# Tuning a minibinder against a Flavobacterium protein

The target is a carboxypeptidase regulatory-like domain-containing protein from an unclassified Flavobacterium.

Target sequence: MFRILLFFLISALSFSQTHTITGVISDAINKPLESANIIAKPLQEKANLKFAIEDNKGRYRLELDKGVKYEITVSYIRFVEEILFLEPNSTFATYDFKLKPTG

Starting minibinder sequence: SIKTFLLNSIQFLRRVTPIVVDDPGKKREWMRKLDEYERAVEEHPDKLEELADQIGDLIAEMARHYEAFYAVRNAFERIKRRALAQ

The predicted pose of the binder on its target:
Amino acid sequence: MFRILLFFLISALSFSQTHTITGVISDAINKPLESANIIAKPLQEKANLKFAIEDNKGRYRLELDKGVKYEITVSYIRFVEEILFLEPNSTFATYDFKLKPTG
Amino acid sequence: SIKTFLLNSIQFLRRVTPIVVDDPGKKREWMRKLDEYERAVEEHPDKLEELADQIGDLIAEMARHYEAFYAVRNAFERIKRRALAQ
């Protein structure tokens, strides 16, 4: 009983520190783009670059610092990049990206 | 496909390396190797497994010098194993 409560308390403290975005990166017909790249470049000098590589079925998870503005670039070889400007304002958010092939 | 995975990985490394790597000599050396690997992946589709191992070795070298590449190495090796198993 005591150890279960301690584990729950530790978990609760941990998740309140970051803004997490998740989602799916796919093409125009909803085919997942496995190994797509996500780079979140901060628009502030003292904030760190964040990045992730998609790891399965086009899904990604990226942890961002609250109060930092980001330029998020989603890239896949031979596809047009998608850019999202984001000011994180909640603990979790979902952003899906549909990429178009280059001509 | 393994080709697409390798090209995506090289593209990622080319974008991140100049931001993460503060040593100008290492930056130049690694960017040059990434250019060589990109060409090799395009020109030698019969050697993609060998190239995947060589790119993995480069990422492991990067991770020995910069902690930021630890997660990149782990993701690359996990995806590589999955791609080669298919």
């Amino acid at each position: 009983m005591f150890r279960i409560l301690l584990f729950f308390l530790i978990s609760a403290l941990s998740f309140s520190q970051t803004h997490t975005i998740t989602g799916v990166i796919s093409d125009a017909i909803n085919k997942p783009l496995e190994s797509a790249n996500i780079i979140a470049k901060p628009l502030q000098e003292k904030a760190n670059l964040k990045f992730a590589i998609e790891d399965n079925k086009g899904r990604y998870r990226l942890e961002l610092d609250k109060g930092v503005k980001y330029e998020i670039t989603v890239s896949y070889i031979r596809f047009v990049e998608e850019i999202l400007f984001l000011e994180p304002n909640s603990t979790f958010a979902t952003y899906d990206f549909k990429l178009k092939p280059t001509g | 496909s393994i080709k697409t995975f390798l090209l995506n990985s090289i593209q990622f490394l080319r974008r991140v390396t100049p931001i993460v790597v503060d040593d100008p000599g290492k930056k130049r050396e690694w960017m040059r190797k990434l250019d060589e690997y990109e060409r090799a992946v395009e020109e030698h589709p019969d050697k993609l497994e060998e190239l995947a191992d060589q790119i993995g070795d480069l990422i492991a070298e990067m991770a020995r010098h910069y902690e930021a590449f630890y997660a990149v190495r782990n993701a690359f090796e996990r995806i590589k194993r999955r791609a080669l198993a298919q």

All structures and binding outcomes here come from computation, not from measurement.

## 1. V72N

In the starting design, our first baseline, binder Val72 on helix 4 rests against target Phe51. What verdict would you give V72N for binding the target?

Neutral; predicted binding is flat, and the baseline stays. Asn72 lies against target Ile53 instead, while binder Arg82 gains a salt bridge with target Glu34. These new contacts may offset the lost hydrophobic contact with the aromatic ring.

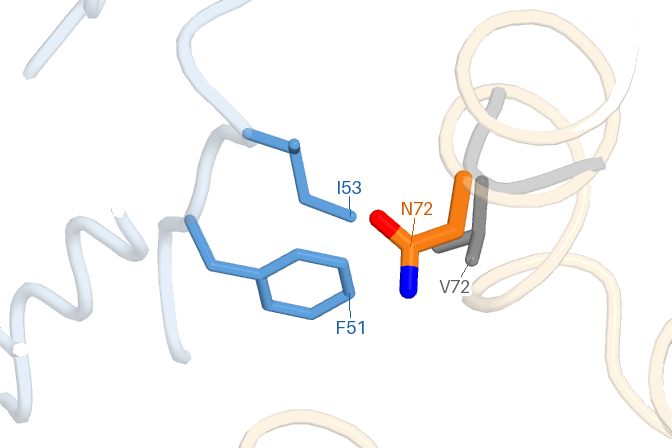
V72N is shown with the old side chain in gray, the new one in orange, and target Phe51 and Ile53 in blue. Here and below, any dashes link polar atoms that lie close in one sampled model; a bond that most other predictions lack is treated as absent in the text.

## 2. V16L

Binder Val16 on helix 1 touches target Ile39. How does V16L affect recognition of the target?

Predicted recognition looks essentially the same, so Val16 stays. Leu16 also touches Ile39, and binder Asn8 loses its backbone hydrogen bond to target Asn37. Either aliphatic side chain seems to suit this hydrophobic spot, with no evident reward for the extra carbon.

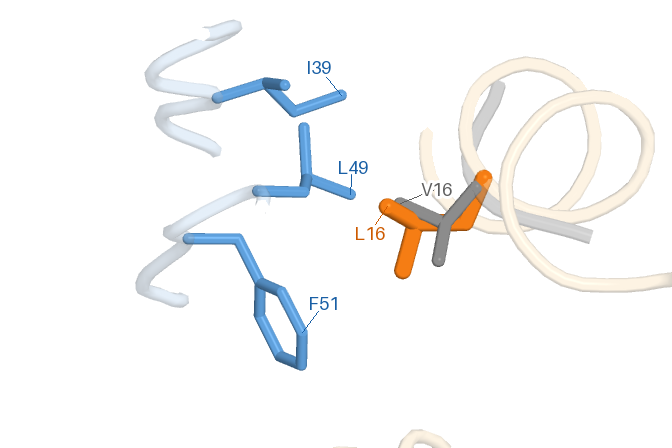
V16L is shown with target Ile39, Leu49 and Phe51.

## 3. R15H

Binder Arg15 on helix 1 lies against target Ile39, hydrogen-bonds to Ser75 and forms a salt bridge with Glu81. Does the R15H candidate bind more tightly than the baseline?

No, modelled binding is essentially unchanged, and Arg15 remains. His15 keeps the Ile39 contact and hydrogen-bonds to Glu81, though the Ser75 bond is gone. A side chain that offers both packing and a polar partner for the glutamate may be enough here.

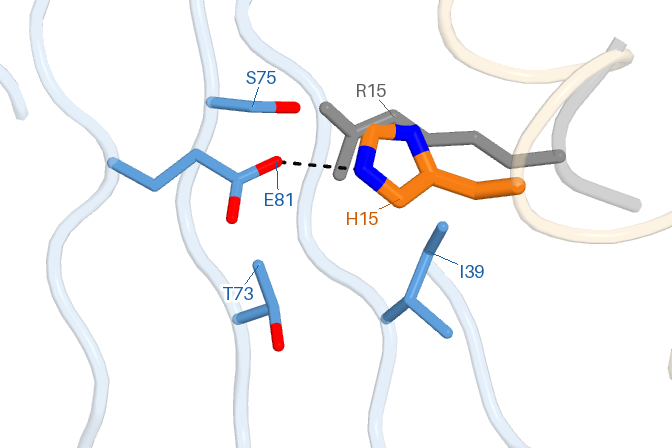
R15H is shown with target Ile39, Thr73, Ser75 and Glu81.

## 4. L7V

Binder Leu7 on helix 1 packs against target Ile77. If you introduce L7V, what happens to binding?

Predicted binding decreases sharply, and the change is dropped. Val7 still touches Ile77, and binder Arg82 gains a salt bridge with target Glu34, so the contacts alone do not explain the loss. Valine is shorter, branches next to the backbone and is less comfortable in a helix, any of which could spoil a close fit.

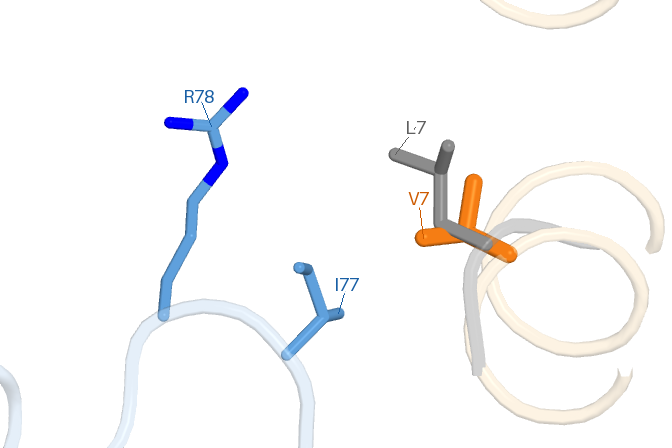
L7V is shown with target Ile77 and Arg78.

## 5. I79Y

Binder Ile79 on helix 4 sits against target Asp55. Would the I79Y candidate be preferred over the baseline for engaging the target?

No; neither is predicted to bind better, so the baseline stands. Tyr79 retains the Asp55 contact and also reaches target Ile53. Simply covering more of this surface with a larger side chain appears to add little.

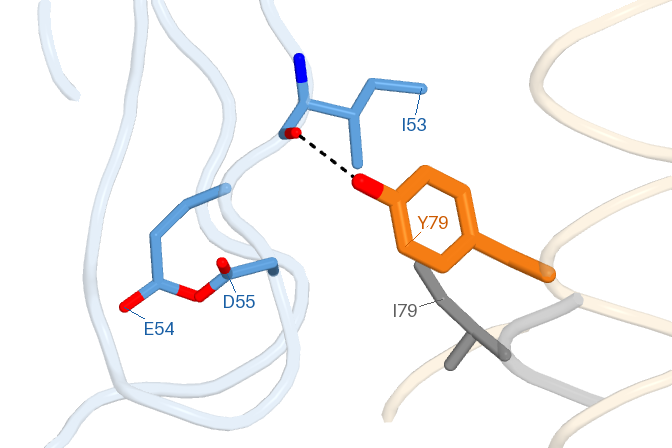
I79Y is shown with target Ile53, Glu54 and Asp55.

## 6. E42R

Binder Glu42 on helix 2 forms a salt bridge with target Arg78. How would you judge E42R for binding?

Neutral; computed binding is flat, and Glu42 is kept. Arg42 puts a positive charge near the target's arginine, replacing an attraction with a potential repulsion. The pair may be exposed enough for water to screen the charges, which would explain why the reversal matters so little.

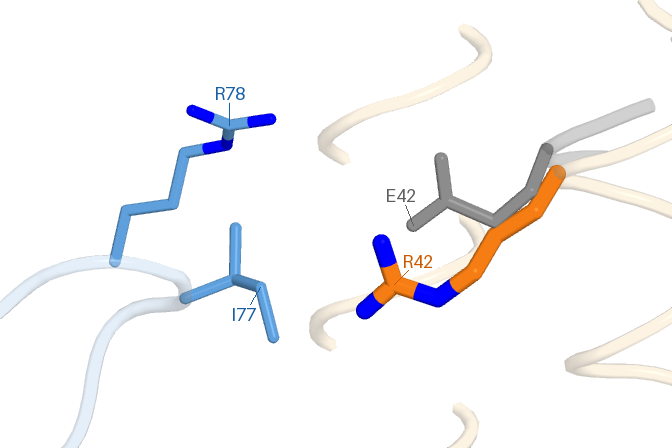
E42R is shown with target Ile77 and Arg78.

## 7. N8T

Binder Asn8 on helix 1 hydrogen-bonds to target Ser35 and the backbone of Ile77, has a backbone hydrogen bond to Asn37, and nestles against Tyr76 and Ile77. What does N8T do to recognition?

Predicted recognition suffers greatly, so Asn8 stays. The candidate has no reliably modelled bound position from which to read new contacts. Threonine's hydroxyl probably cannot replace an amide that can donate and accept hydrogen bonds through separate atoms, linking neighbouring target loops.

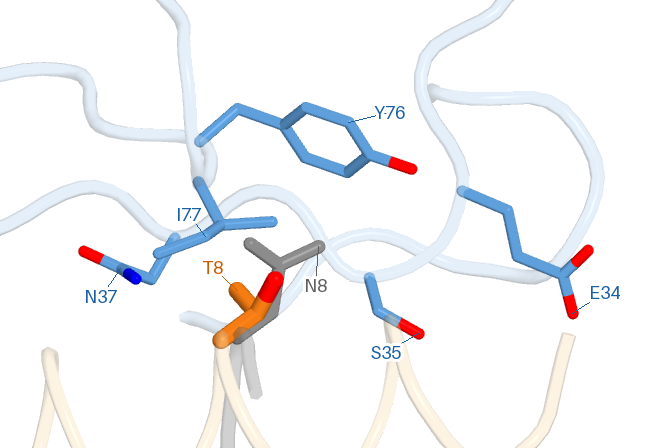
N8T is shown with target Ser35, Asn37, Tyr76 and Ile77.

## 8. N8S

The change N8S puts a smaller polar residue where binder Asn8 meets target Ser35, Asn37, Tyr76 and Ile77. Does this candidate bind more tightly than the baseline?

No; binding is predicted to be far weaker, and the change is set aside. Its placement on the target is again uncertain. Serine lacks threonine's branch, so branching alone seems an unlikely explanation. Both side chains lack the reach and geometry of the amide.

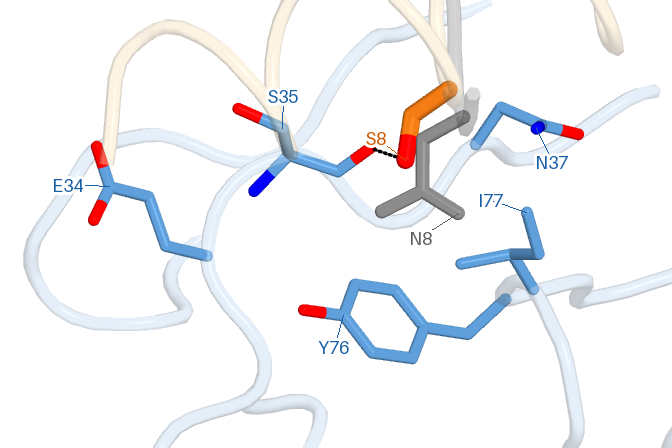
N8S is shown with target Ser35, Asn37, Tyr76 and Ile77.

## 9. L7W

Suppose you introduce L7W, placing an indole ring where binder Leu7 meets target Ile77. What happens to binding?

Computed binding falls steeply, and Leu7 is retained. No dependable bound arrangement emerges. Tryptophan may be too bulky for the space. Since the smaller valine also does poorly, this position seems to need leucine's particular shape as well as its hydrophobicity.

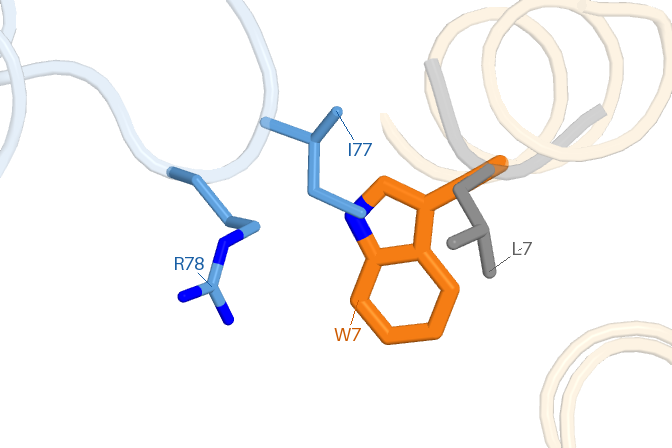
L7W is shown with target Ile77 and Arg78.

## 10. R82T

Binder Arg82, near the end of helix 4, hydrogen-bonds to the backbone of target Asp55. Would you prefer R82T over the baseline?

No; neither has a predicted edge, and Arg82 stays. Thr82 makes no lasting contact with the target. The arginine's bond may be worth little because water competes for it and holding a long, flexible side chain still has a cost.

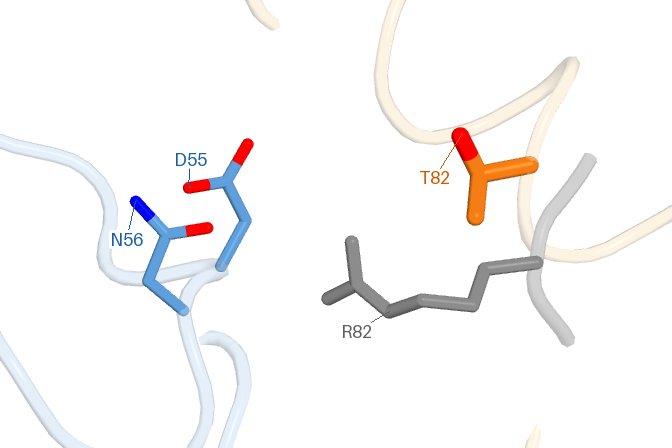
R82T is shown with target Asp55 and Asn56.

## 11. F12T

Binder Phe12 on helix 1 lies across target Asn37, Ile39, Phe51 and Ile53. What is your verdict on F12T?

Unfavourable; predicted binding goes down, so Phe12 remains. Thr12 touches Asn37 and Phe51 and hydrogen-bonds to Asn37, but no longer reaches Ile39 or Ile53. Binder Ala75 picks up a contact with Ile53. The new interactions apparently cannot repay the loss of hydrophobic bulk over this largely nonpolar patch.

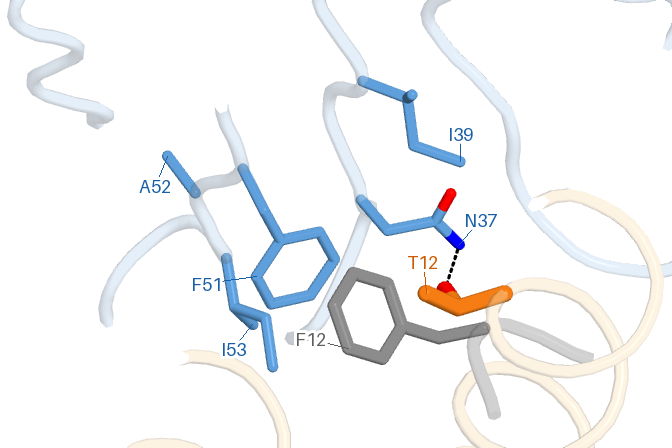
F12T is shown with target Asn37, Ile39, Phe51 and Ile53.

## 12. R78W

The binder's own Arg78, on helix 4, forms a salt bridge with target Asp55. How well does the binder recognise the target after R78W?

Recognition suffers in the prediction, and the arginine is kept. Trp78 finds no stable partner on the target. The likely cost is giving up a flexible, positive side chain beside an acidic stretch without gaining any packing from the ring.

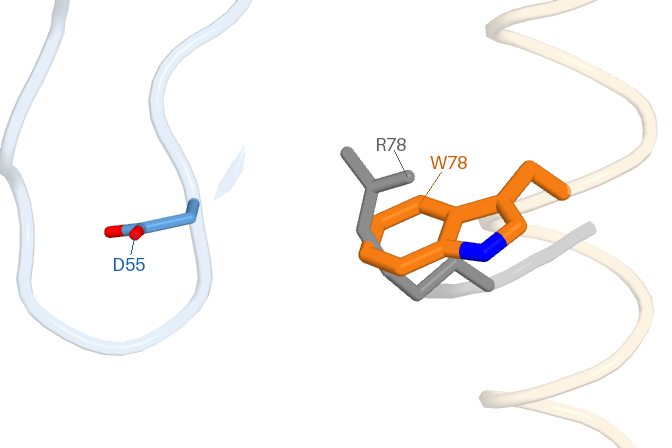
R78W is shown with target Asp55.

## 13. F5M

Binder Phe5 on helix 1 only grazes target Ser35. Does the F5M candidate bind more tightly than the baseline?

Yes, it is predicted to bind more tightly and becomes the new baseline. Met5 makes similarly faint contact with Ser35, so the contacts do not account for the gain. One possibility is that flexible methionine fits among its neighbours more easily than a rigid ring does.

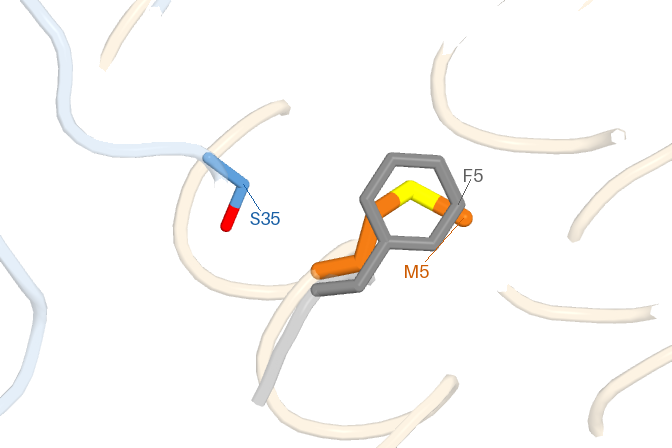
F5M is shown with target Ser35.

## 14. N8K

With Met5 in place, binder Asn8 still links target Ser35 and Asn37 to the loop holding Tyr76 and Ile77. What happens to binding if you introduce N8K?

Predicted binding decreases greatly, so Asn8 stays. The candidate cannot be placed on the target with any certainty. Lysine is long, charged and unable to accept hydrogen bonds at its tip. Like threonine and serine, it probably cannot reproduce the compact amide's fit.

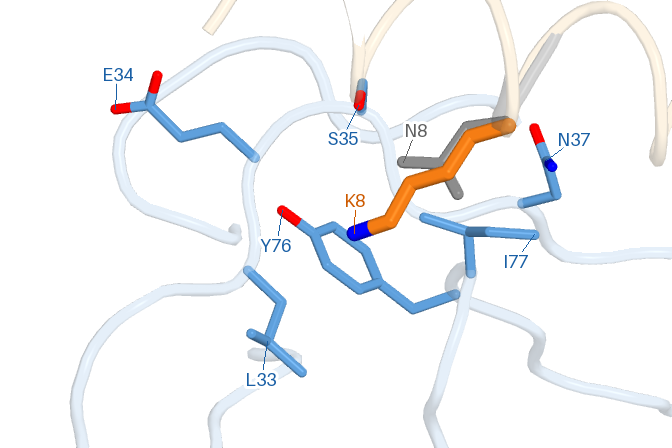
N8K is laid onto the earlier design's pose, with target Glu34, Ser35, Asn37, Tyr76 and Ile77 drawn.

## 15. I79R

In the current baseline, binder Ile79 on helix 4 leans on target Ile53. Would the I79R candidate be preferred for engaging the target?

Yes, it is predicted to bind better, and I79R joins F5M in the baseline. Arg79 lies against target Ser35 and hydrogen-bonds to Asn37 and the backbones of Ser35 and Ala36. Binder Met5 now packs against Ser35, and binder Asn8 shifts its Ser35 bond to that residue's backbone.

Arginine's long reach and hydrogen-bond donors probably suit the backbone carbonyls of this loop. That would explain why it helps where tyrosine, which only adds packing, does not.

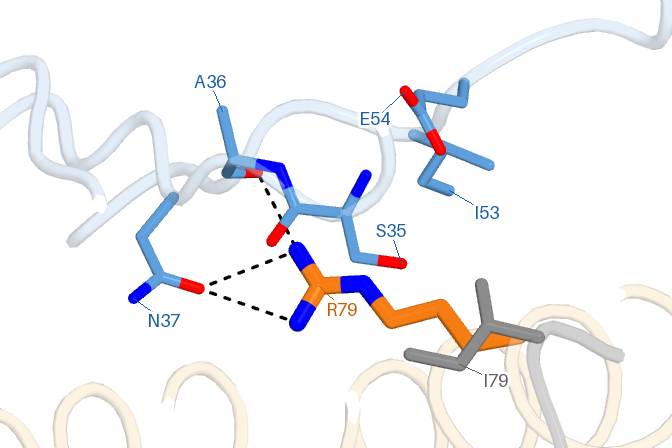
I79R is shown with target Ser35, Ala36, Asn37 and Ile53.

## 16. F12L

Binder Phe12 on helix 1 now touches target Asn37, Ile39 and Phe51. What verdict would you give F12L?

Neutral; modelled binding is flat, so Phe12 stays. Leu12 touches the same residues. Elsewhere, binder Arg82 gains a salt bridge with target Glu34, and binder Met5 loses its packing against target Ser35. Set beside the threonine result, this suggests that position 12 needs a sizeable hydrophobic side chain, which need not be aromatic.

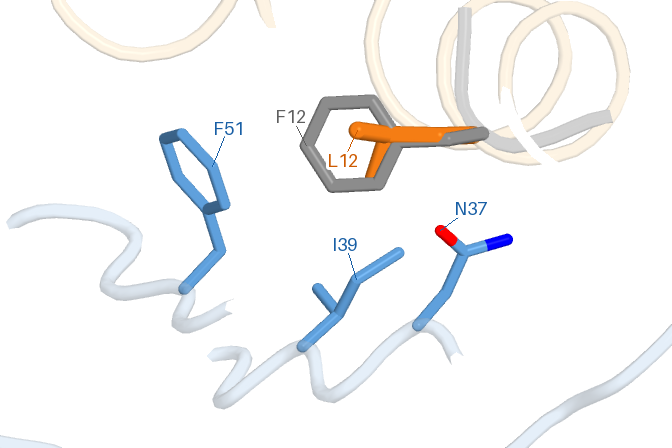
F12L is shown with target Asn37, Ile39 and Phe51.

## 17. A75I

Binder Ala75 on helix 4 has no consistent contact with the target. What effect does A75I have on recognition?

Predicted recognition improves, and the change is carried forward. Ile75 reaches target Phe51. Binder Ile19 gains a contact with target Leu49, and binder Arg78 with target Ile53, while packing is lost between binder Met5 and target Ser35 and between binder Val16 and target Leu49. The larger hydrophobic side chain probably fills space beside Phe51 that alanine leaves empty.

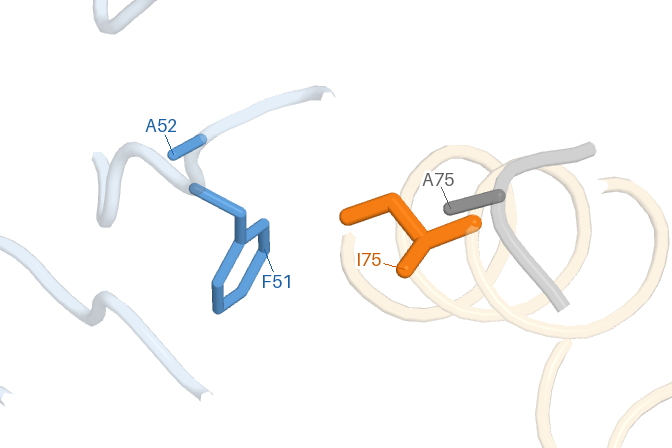
A75I is shown with target Phe51 and Ala52.

## What this target wants from a binder

The best design overall carries F5M, A75I and I79R. It is predicted to bind far better than the start, and its interface is modelled with confidence.

Final sequence: SIKTMLLNSIQFLRRVTPIVVDDPGKKREWMRKLDEYERAVEEHPDKLEELADQIGDLIAEMARHYEAFYAVRNIFERRKRRALAQ

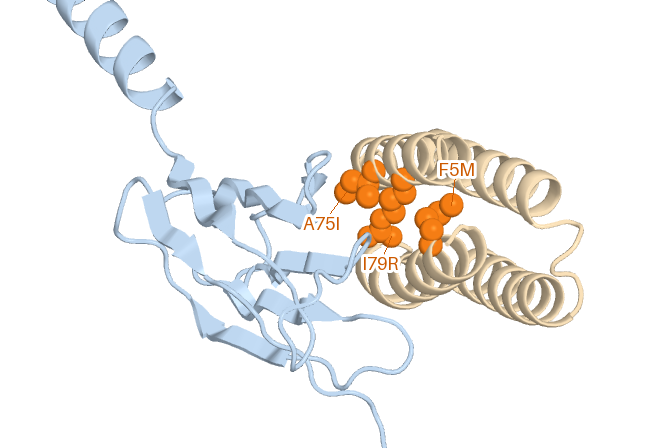
The whole final complex is shown with the target in pale blue, the binder in pale orange and the side chains changed by F5M, A75I and I79R as orange spheres.

On binder helix 1, the predictions most strongly favour keeping Leu7 against target Ile77, and Asn8 between the target loops holding Ser35 and Ile77. Position 12 does best with a sizeable hydrophobic residue, phenylalanine or leucine, over target Ile39 and Phe51. Methionine is preferred to phenylalanine at position 5, for reasons the contacts leave open.

On binder helix 4, the predictions favour isoleucine at 75 against target Phe51, and arginine at 79 to bond with target Ser35, Ala36 and Asn37. They also favour keeping binder Arg78, which in the final design rests on target Ile53 and hydrogen-bonds to the backbone of Glu54.

Binder positions 15, 16, 42, 72 and 82 each tolerate the one change tried, even where it removes a salt bridge or hydrogen bond. The predictions argue against replacing the amide at 8, shrinking or enlarging the leucine at 7, putting a small polar residue at 12, or trading the arginine at 78 for tryptophan.